The bacterial flagellar assembly protein FliW poses a problem of mixed chemistry. At this site, hydrophobic side chains on strands and loops lie among exposed backbone groups, amides and charges of both signs, so a binder must cover the greasy patches without stranding their polar neighbors. All structures and effects described here are computed predictions, with no binding measurements behind them.

FliW target: MSISLTFAVPPFGLAAAPAFALSPVDGAEGLFTLVGDDARLFLLDAAVHLPSYAPELTDEQAAGLGLTNPADAMLLVVANPGASGTTVNLLAPIVVNARTAVGAQVILEEQDLPLRAELARV

Starting binder: DKQRRLKIKFLILLQQFIYIKKRVEEEGGEEEEESFKVQSEYFKSQFREALEEMKKAGMDETLIEKMESIVEQLGSAPASELEEMLEEVMEAQ

The two are predicted to dock like this:
């Protein structure tokens, strides 16, 4: 149910924690909470909600996550879900190595990715 | 470019702060308010660090002053006002 993630550098604005809990939100496919000691972010699984979103990681970003196989990368965009719609950050997703549960929030420069994008419905 | 990267970091911090604040305003009980106070202090420390790096990098002084004003208002301004300020900074390129 919940997955314990390790971040060498915490997501932007969040305090360092030994582990962050990634938990699915009941009744909302592909929506998760990421919870550390004192902060909660909502994350959307891009594979579920943004199938054409296929950004590239730099070699350094991939190496920092221990990614040797692109299929091991879980791509989660930071989201603000609401009644009138959801906005997401496509510029700086959280990427998780699904084999090791290591995560990082990465900035995907020079790919024409918006900091703020709207989705039709959540 | 170092200046552009620093601006992007600031904007990401602000957007994530706004997202958290919106949830507290919409769903807020006393527990969420107390947790938010703790979260705000961690955010503020990272905002201040980002501002110091921007100053060292020689960022435009008008932009720095606007960003400093936003940081001073993180606790008092509603999320809707912070969102307007975010859009102003994004447009001021």
């Amino acid at each position: 149910m919940s997955i314990s993630l390790t971040f060498a550098v915490p997501p932007f604005g969040l305090a360092a924690a030994p582990a962050f809990a990634l938990s699915p939100v009941d009744g909302a496919e592909g929506l998760f909470t990421l919870v550390g000691d004192d902060a909660r972010l909502f994350l959307l699984d891009a594979a579920v909600h943004l199938p054409s979103y296929a950004p590239e990681l730099t070699d350094e970003q991939a190496a920092g996550l221990g990614l040797t196989n692109p299929a091991d990368a879980m791509l989660l965009v930071v989201a603000n879900p609401g009644a009138s719609g959801t906005t997401v950050n496509l510029l700086a997703p959280i990427v998780v190595n699904a084999r090791t549960a290591v995560g990082a929030q990465v900035i995907l420069e020079e790919q024409d990715l918006p900091l703020r994008a709207e989705l039709a419905r959540v | 470019d170092k200046q552009r990267r620093l601006k992007i970091k600031f904007l990401i911090l602000l957007q994530q702060f706004i997202y958290i604040k919106k949830r507290v305003e919409e769903e807020g009980g006393e527990e969420e308010e107390e947790s938010f106070k703790v979260q705000s202090e961690y955010f503020k420390s990272q905002f201040r660090e980002a501002l110091e790096e921007m100053k060292k990098a020689g960022m435009d002084e008008t932009l720095i002053e606007k960003m400093e004003s936003i940081v001073e208002q993180l606790g008092s301004a509603p999320a809707s006002e912070l969102e307007e300020m975010l859009e102003e900074v994004m447009e001021a390129q």

The binder is a 93-residue helical miniprotein that meets FliW with helices 1, 2 and 4. Each mutant is compared with the parent sequence, meaning the best design up to that point.

## Mutant 1: E83→D

The replacement E83→D in binder helix 4 leaves predicted affinity about the same. The shorter acid still forms a salt bridge with target R116, suggesting some latitude in reach. Elsewhere, binder R4 loses its salt bridge to target E109 without evident net cost. The parent sequence stays.

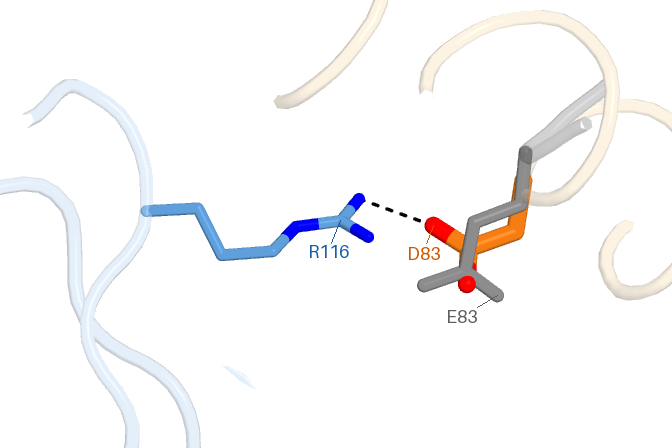
E83→D beside target R116, with the old side chain in gray, the new in orange and target residues in blue. In every panel, a dashed line is a polar contact in that particular model; the discussion ignores those that don't recur across predictions.

## Mutant 2: E83→I

E83→I is also neutral in silico and is not kept. Isoleucine cannot pair with target R116 and only grazes it. That salt bridge therefore looks dispensable, perhaps because binder E87 engages the same arginine.

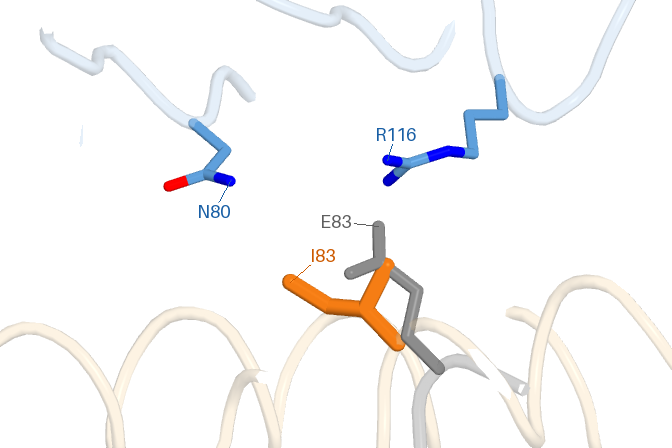
E83→I with target N80 and R116.

## Mutant 3: R4→F

R4→F, early in helix 1, is expected to hurt badly and is dropped. The parent's arginine pairs with target E109, whereas the mutant has no reliably modelled binding position. An aromatic ring may suit this acidic loop poorly. The missing salt bridge is an incomplete explanation, since mutant 1 loses it harmlessly.

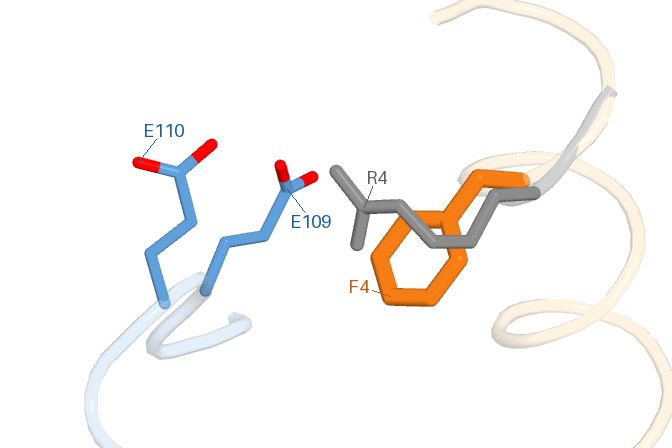
R4→F overlaid on the parent's pose, near target E109 and E110.

## Mutant 4: Q16→H

With Q16→H in helix 1, predicted affinity decreases sharply, so glutamine stays. It hydrogen-bonds to the backbone of target F12 and to target Q105, while the histidine mutant cannot be placed with confidence. A bulkier, rigid ring probably cannot reproduce the amide's geometry.

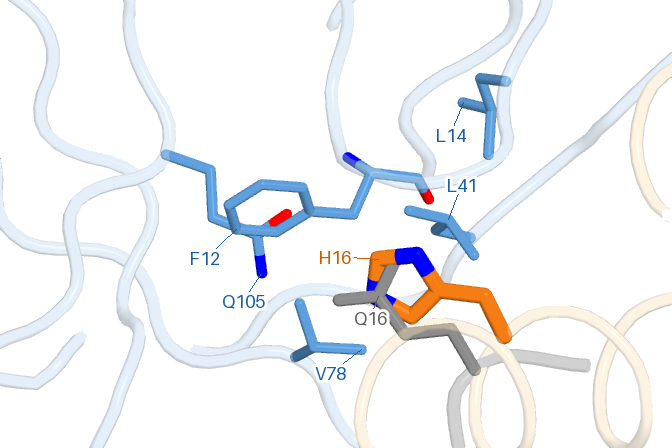
Q16→H among target F12, L14, L41, V78 and Q105.

## Mutant 5: I12→V

I12→V in helix 1 is predicted to stabilize the complex. Valine keeps isoleucine's contacts with target F12, A92 and I107 and adds target L115, although binder R4 and K9 lose contacts nearby. The smaller branched side chain may let the helix settle more comfortably against this hydrophobic patch. This mutant becomes the parent sequence.

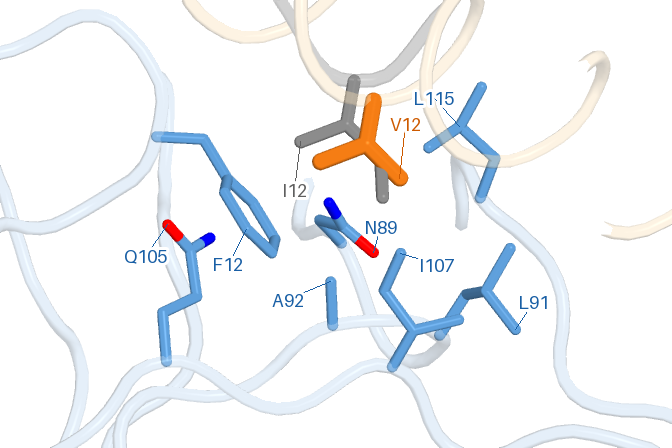
I12→V with target F12, A92, I107 and L115.

## Mutant 6: F43→Y

F43→Y in helix 2 underperforms by a wide margin in silico and is discarded. Phenylalanine rests against target G13 and L14, but tyrosine retains only G13. Binder Y19 also loses its hold on target V78, A79 and T87, and binder R23 approaches the like-charged target R40. The added hydroxyl seems to disturb the fit well beyond its own position.

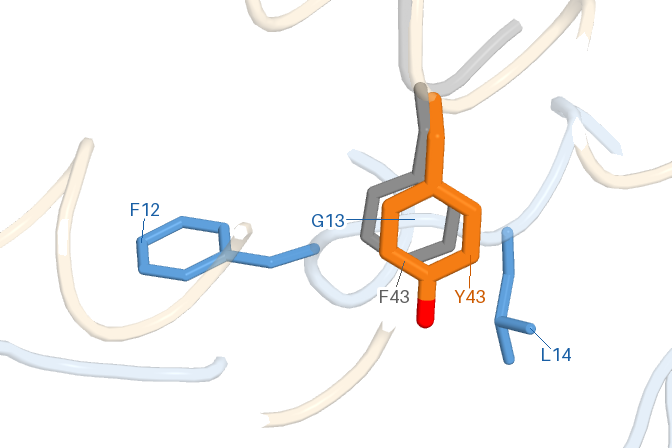
F43→Y beside target F12, G13 and L14.

## Mutant 7: K9→N, L11→T, Q39→E

Together, K9→N, L11→T and Q39→E are predicted to destabilize the complex severely, and none is kept. In the parent, binder K9 touches target I107, binder L11 brushes target L115, and binder Q39 contacts target A39 and hydrogen-bonds to the G13 backbone. The mutant yields no trustworthy pose. Weaker helix formers in helix 1 or a new acid near target D38 could be responsible, but the effects cannot be separated.

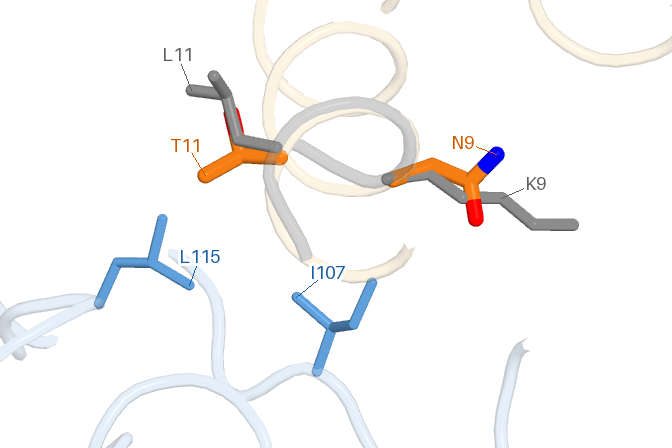
K9→N and L11→T overlaid on the parent's pose, with target I107 and L115.

## Mutant 8: Q15→M, L86→M, M90→L

The combination of Q15→M in helix 1 with L86→M and M90→L in helix 4 is expected to hurt. All three original residues touch target L115. Binder M15 extends to target N89 and R116 as well, and L90 keeps its contact, but M86 nearly lets go and V12 loses L115. Rearranging the side chains around this leucine apparently worsens the overall fit, though no single replacement can be blamed. The parent stands.

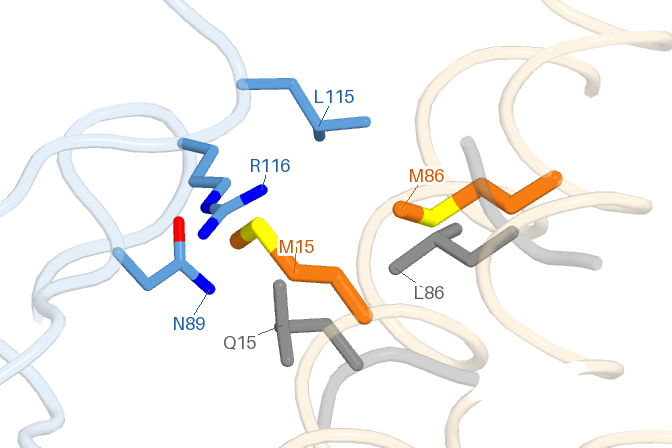
Q15→M and L86→M around target N89, L115 and R116.

## Mutant 9: E87→Y

E87→Y in helix 4 makes little predicted difference and is not adopted. Tyrosine trades the salt bridge to target R116 for a hydrogen bond and side-chain packing, while binder E83 also loses its bridge. Binder Q15 gains hydrogen bonds to target N89 and the L115 backbone, which may compensate. Target R116 does not seem to require an acidic partner.

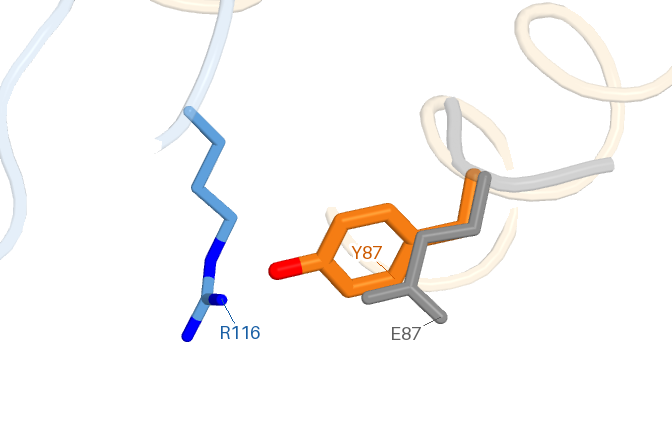
E87→Y next to target R116.

## Mutant 10: Y19→Q

Predicted affinity decreases with Y19→Q in helix 1, and tyrosine is retained. Its ring lies across target V78, A79 and N80, and it hydrogen-bonds to target T87. Glutamine instead touches target L41 and hydrogen-bonds to N80 and the A79 backbone. These new polar contacts apparently cannot replace a broad ring anchored to T87.

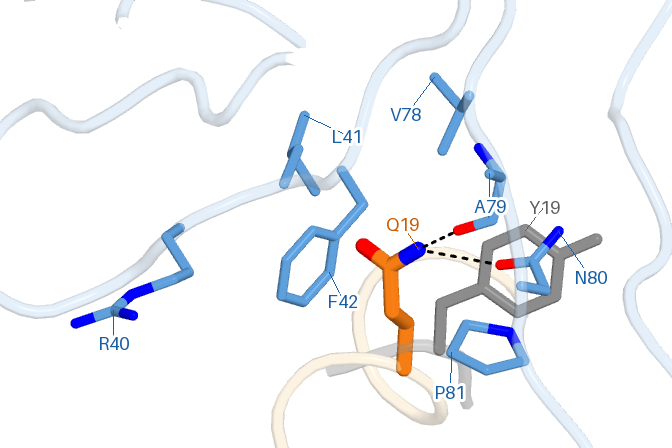
Y19→Q with target L41, V78, A79 and N80.

## Mutant 11: K22→R

K22→R in helix 1 performs like the parent in silico and is set aside. Both long, positive side chains only skim target N80, so the interface has little reason to distinguish them.

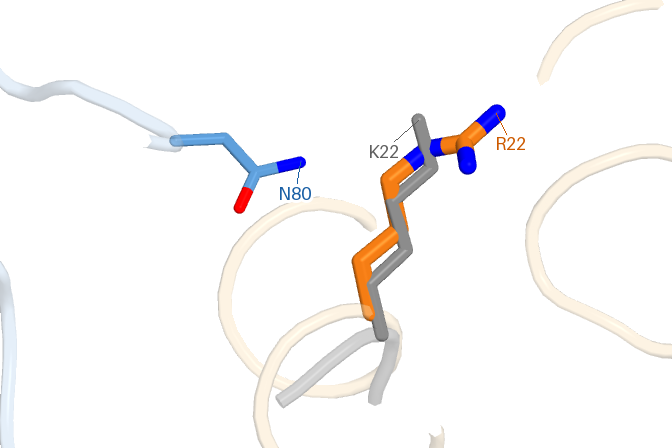
K22→R near target N80.

## Mutant 12: M90→Q

M90→Q in helix 4 outperforms the parent in silico and is carried forward. Methionine lies against target L115, while glutamine makes only a glancing contact, so the contacts do not explain the gain. A polar residue may simply suit the edge of the interface.

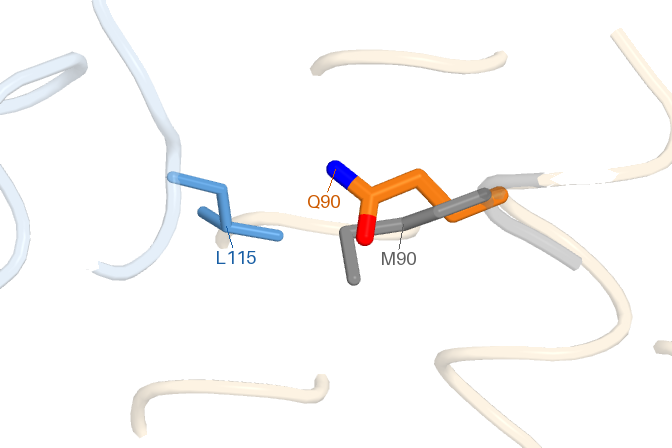
M90→Q beside target L115.

## Mutant 13: K22→L, Q39→V, Y42→R

Predicted affinity increases with K22→L in helix 1 plus Q39→V and Y42→R in helix 2. Binder L22 nestles against target N80, which lysine hardly reached. Binder V39 gives up glutamine's hydrogen bond to the target D38 backbone and its contact with A39, leaning on D38 instead.

Where binder Y42 touched only target A15, arginine also contacts L14, hydrogen-bonds to the G13 backbone and forms a salt bridge with D38. That is an attractive match for a loop backbone near an acid, but the credit belongs to the set. All three replacements enter the parent sequence.

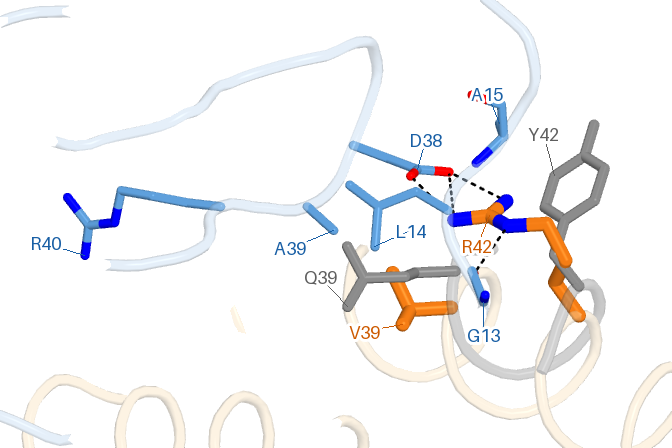
Y42→R and Q39→V with target G13, L14, A15, D38 and A39.

## Mutant 14: Y19→N

Y19→N is predicted to destabilize the complex and is rejected. Asparagine hydrogen-bonds to target N80 and touches P81, but abandons tyrosine's contacts with V78, A79, T87 and V88. Binder V12 also slips off target L91 and I107. As with glutamine, an amide seems unable to span these strands as the ring does.

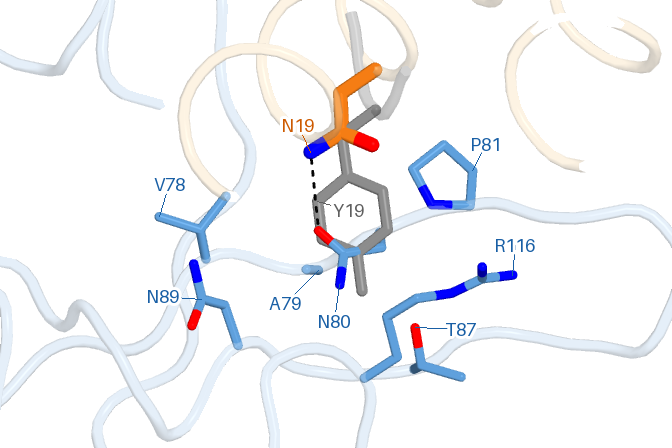
Y19→N with target V78, A79, N80, P81 and T87.

## Mutant 15: Q15→D, Q16→N, E91→K

Q15→D, Q16→N and E91→K together are expected neither to help nor to hurt. Binder D15 keeps the contact with target L115, adding a hydrogen bond to N89 and a salt bridge to R116. Binder N16 preserves the hydrogen bonds to target F12 and Q105 but no longer reaches L41. Binder position 91, in helix 4, has no persistent target contact with either side chain. Gains and losses may cancel, and the parent is unchanged.

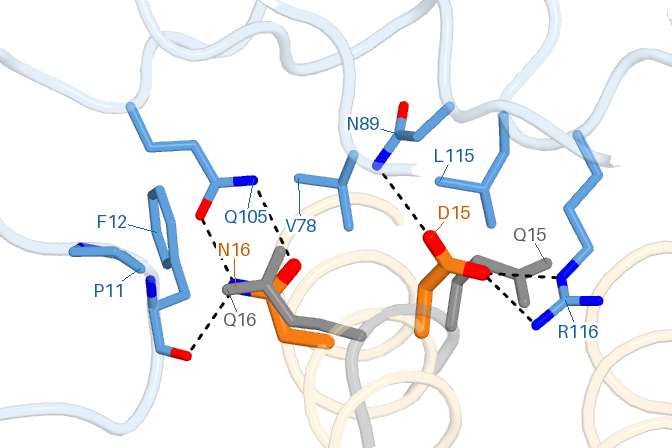
Q16→N and Q15→D with target F12, N89, Q105, L115 and R116.

## Mutant 16: Q15→D

On its own, Q15→D greatly decreases predicted affinity and is not kept. Aspartate again touches target L115 and pairs with R116, but now hydrogen-bonds to N80 instead of N89. Binder V12 loses target L91 and I107, and binder Q16 loses target L41. The salt bridge may come at the price of helix 1's packing. Q16→N, E91→K or both apparently offset the penalty in mutant 15.

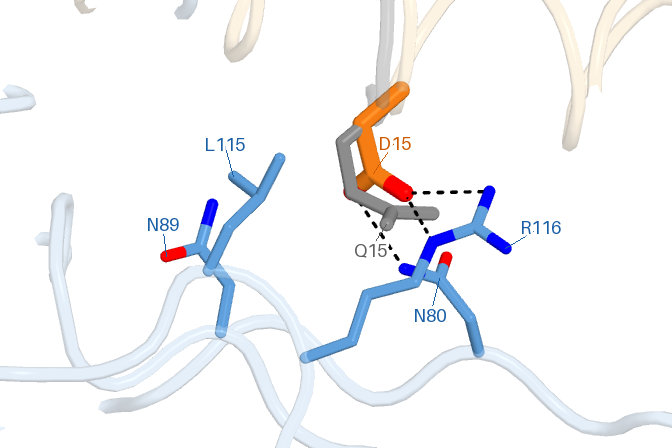
Q15→D with target N80, N89, L115 and R116.

## Mutant 17: Y19→F, R23→F, E83→D

The mutant carrying Y19→F, R23→F and E83→D underperforms in silico, so the parent stays. Binder F19 preserves the ring packing but loses the hydrogen bonds to target T87 and V88. Binder F23 still touches target F42, but exchanges arginine's contacts with N80 and P81 for one with R40, whose salt bridge to binder E27 disappears. Binder D83 still pairs with target R116. Since E83→D was neutral earlier, suspicion falls on the phenylalanines, without singling out either.

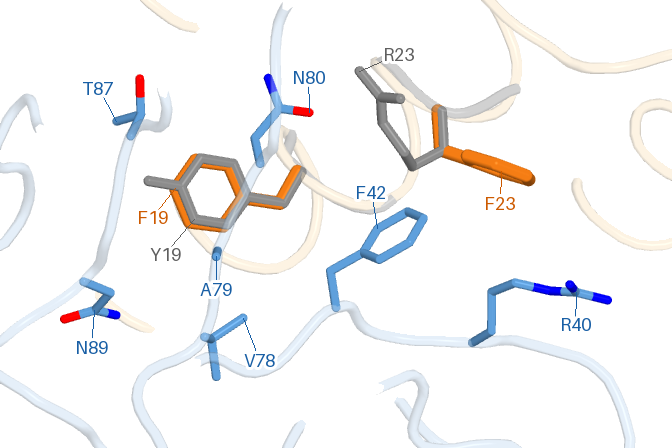
Y19→F and R23→F with target R40, F42, V78, N80 and T87.

## Mutant 18: L22→H

L22→H leaves predicted affinity essentially unchanged, and leucine remains. Histidine sits against target N80 much as leucine does, while binder R23 gains a hydrogen bond to the target P81 backbone. This position appears to accept quite different chemistries.

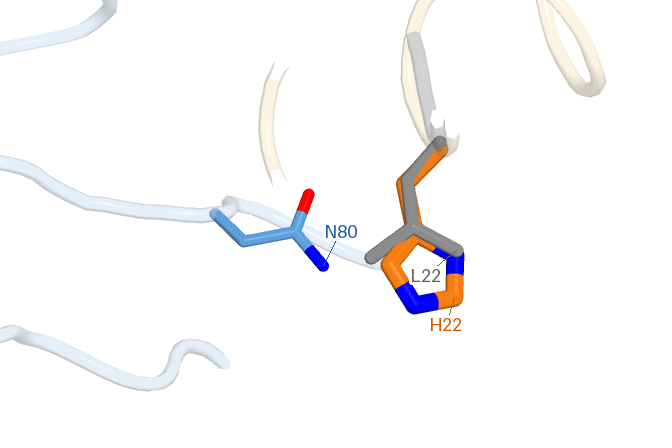
L22→H against target N80.

## What FliW asks of a binder

The best design is mutant 13, which carries I12→V, K22→L, Q39→V, Y42→R and M90→Q. It far outperforms the starting binder in silico, with a confidently modelled interface.

Final binder: DKQRRLKIKFLVLLQQFIYIKLRVEEEGGEEEEESFKVVSERFKSQFREALEEMKKAGMDETLIEKMESIVEQLGSAPASELEEMLEEVQEAQ

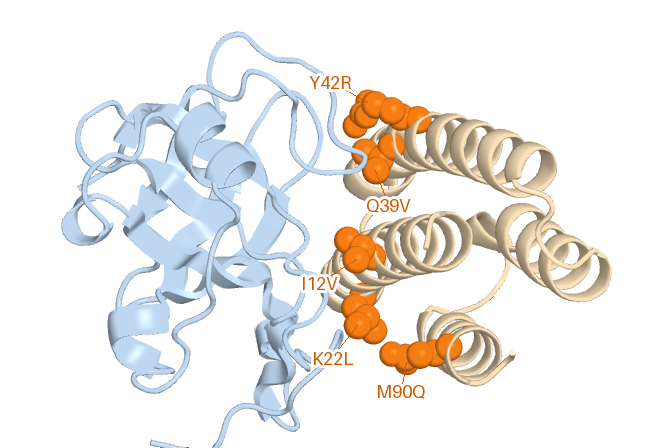
The final complex, with FliW in pale blue, the binder in pale orange and side chains that differ from the start as orange spheres.

The predictions favor an interface built around binder helix 1. Position 12 suits a compact hydrophobic residue, valine over isoleucine, against target F12, L91, A92 and I107. Position 16 suits an amide that can hydrogen-bond to target Q105 and the F12 backbone. Position 19 prefers tyrosine, with its ring over target V78 to N80 and its hydroxyl available to T87 and V88. Glutamine at 15 and arginines at 4 and 23 are worth keeping, though the evidence for 23 comes from a combined mutant.

On helix 2, the predictions favor phenylalanine at 43 beside target G13, and R42 with V39 facing target D38, the latter pair supported only together with L22. Helix 4 is more forgiving: either acid at 83 or 87 can be exchanged with little predicted effect, and position 90 prefers glutamine to methionine.

The replacements to avoid, on these predictions, are phenylalanine at binder position 4, histidine at 16, amides at 19, tyrosine at 43 and aspartate alone at 15. An added salt bridge or hydrogen bond is no guarantee of higher predicted affinity, especially when the packing of helix 1 suffers.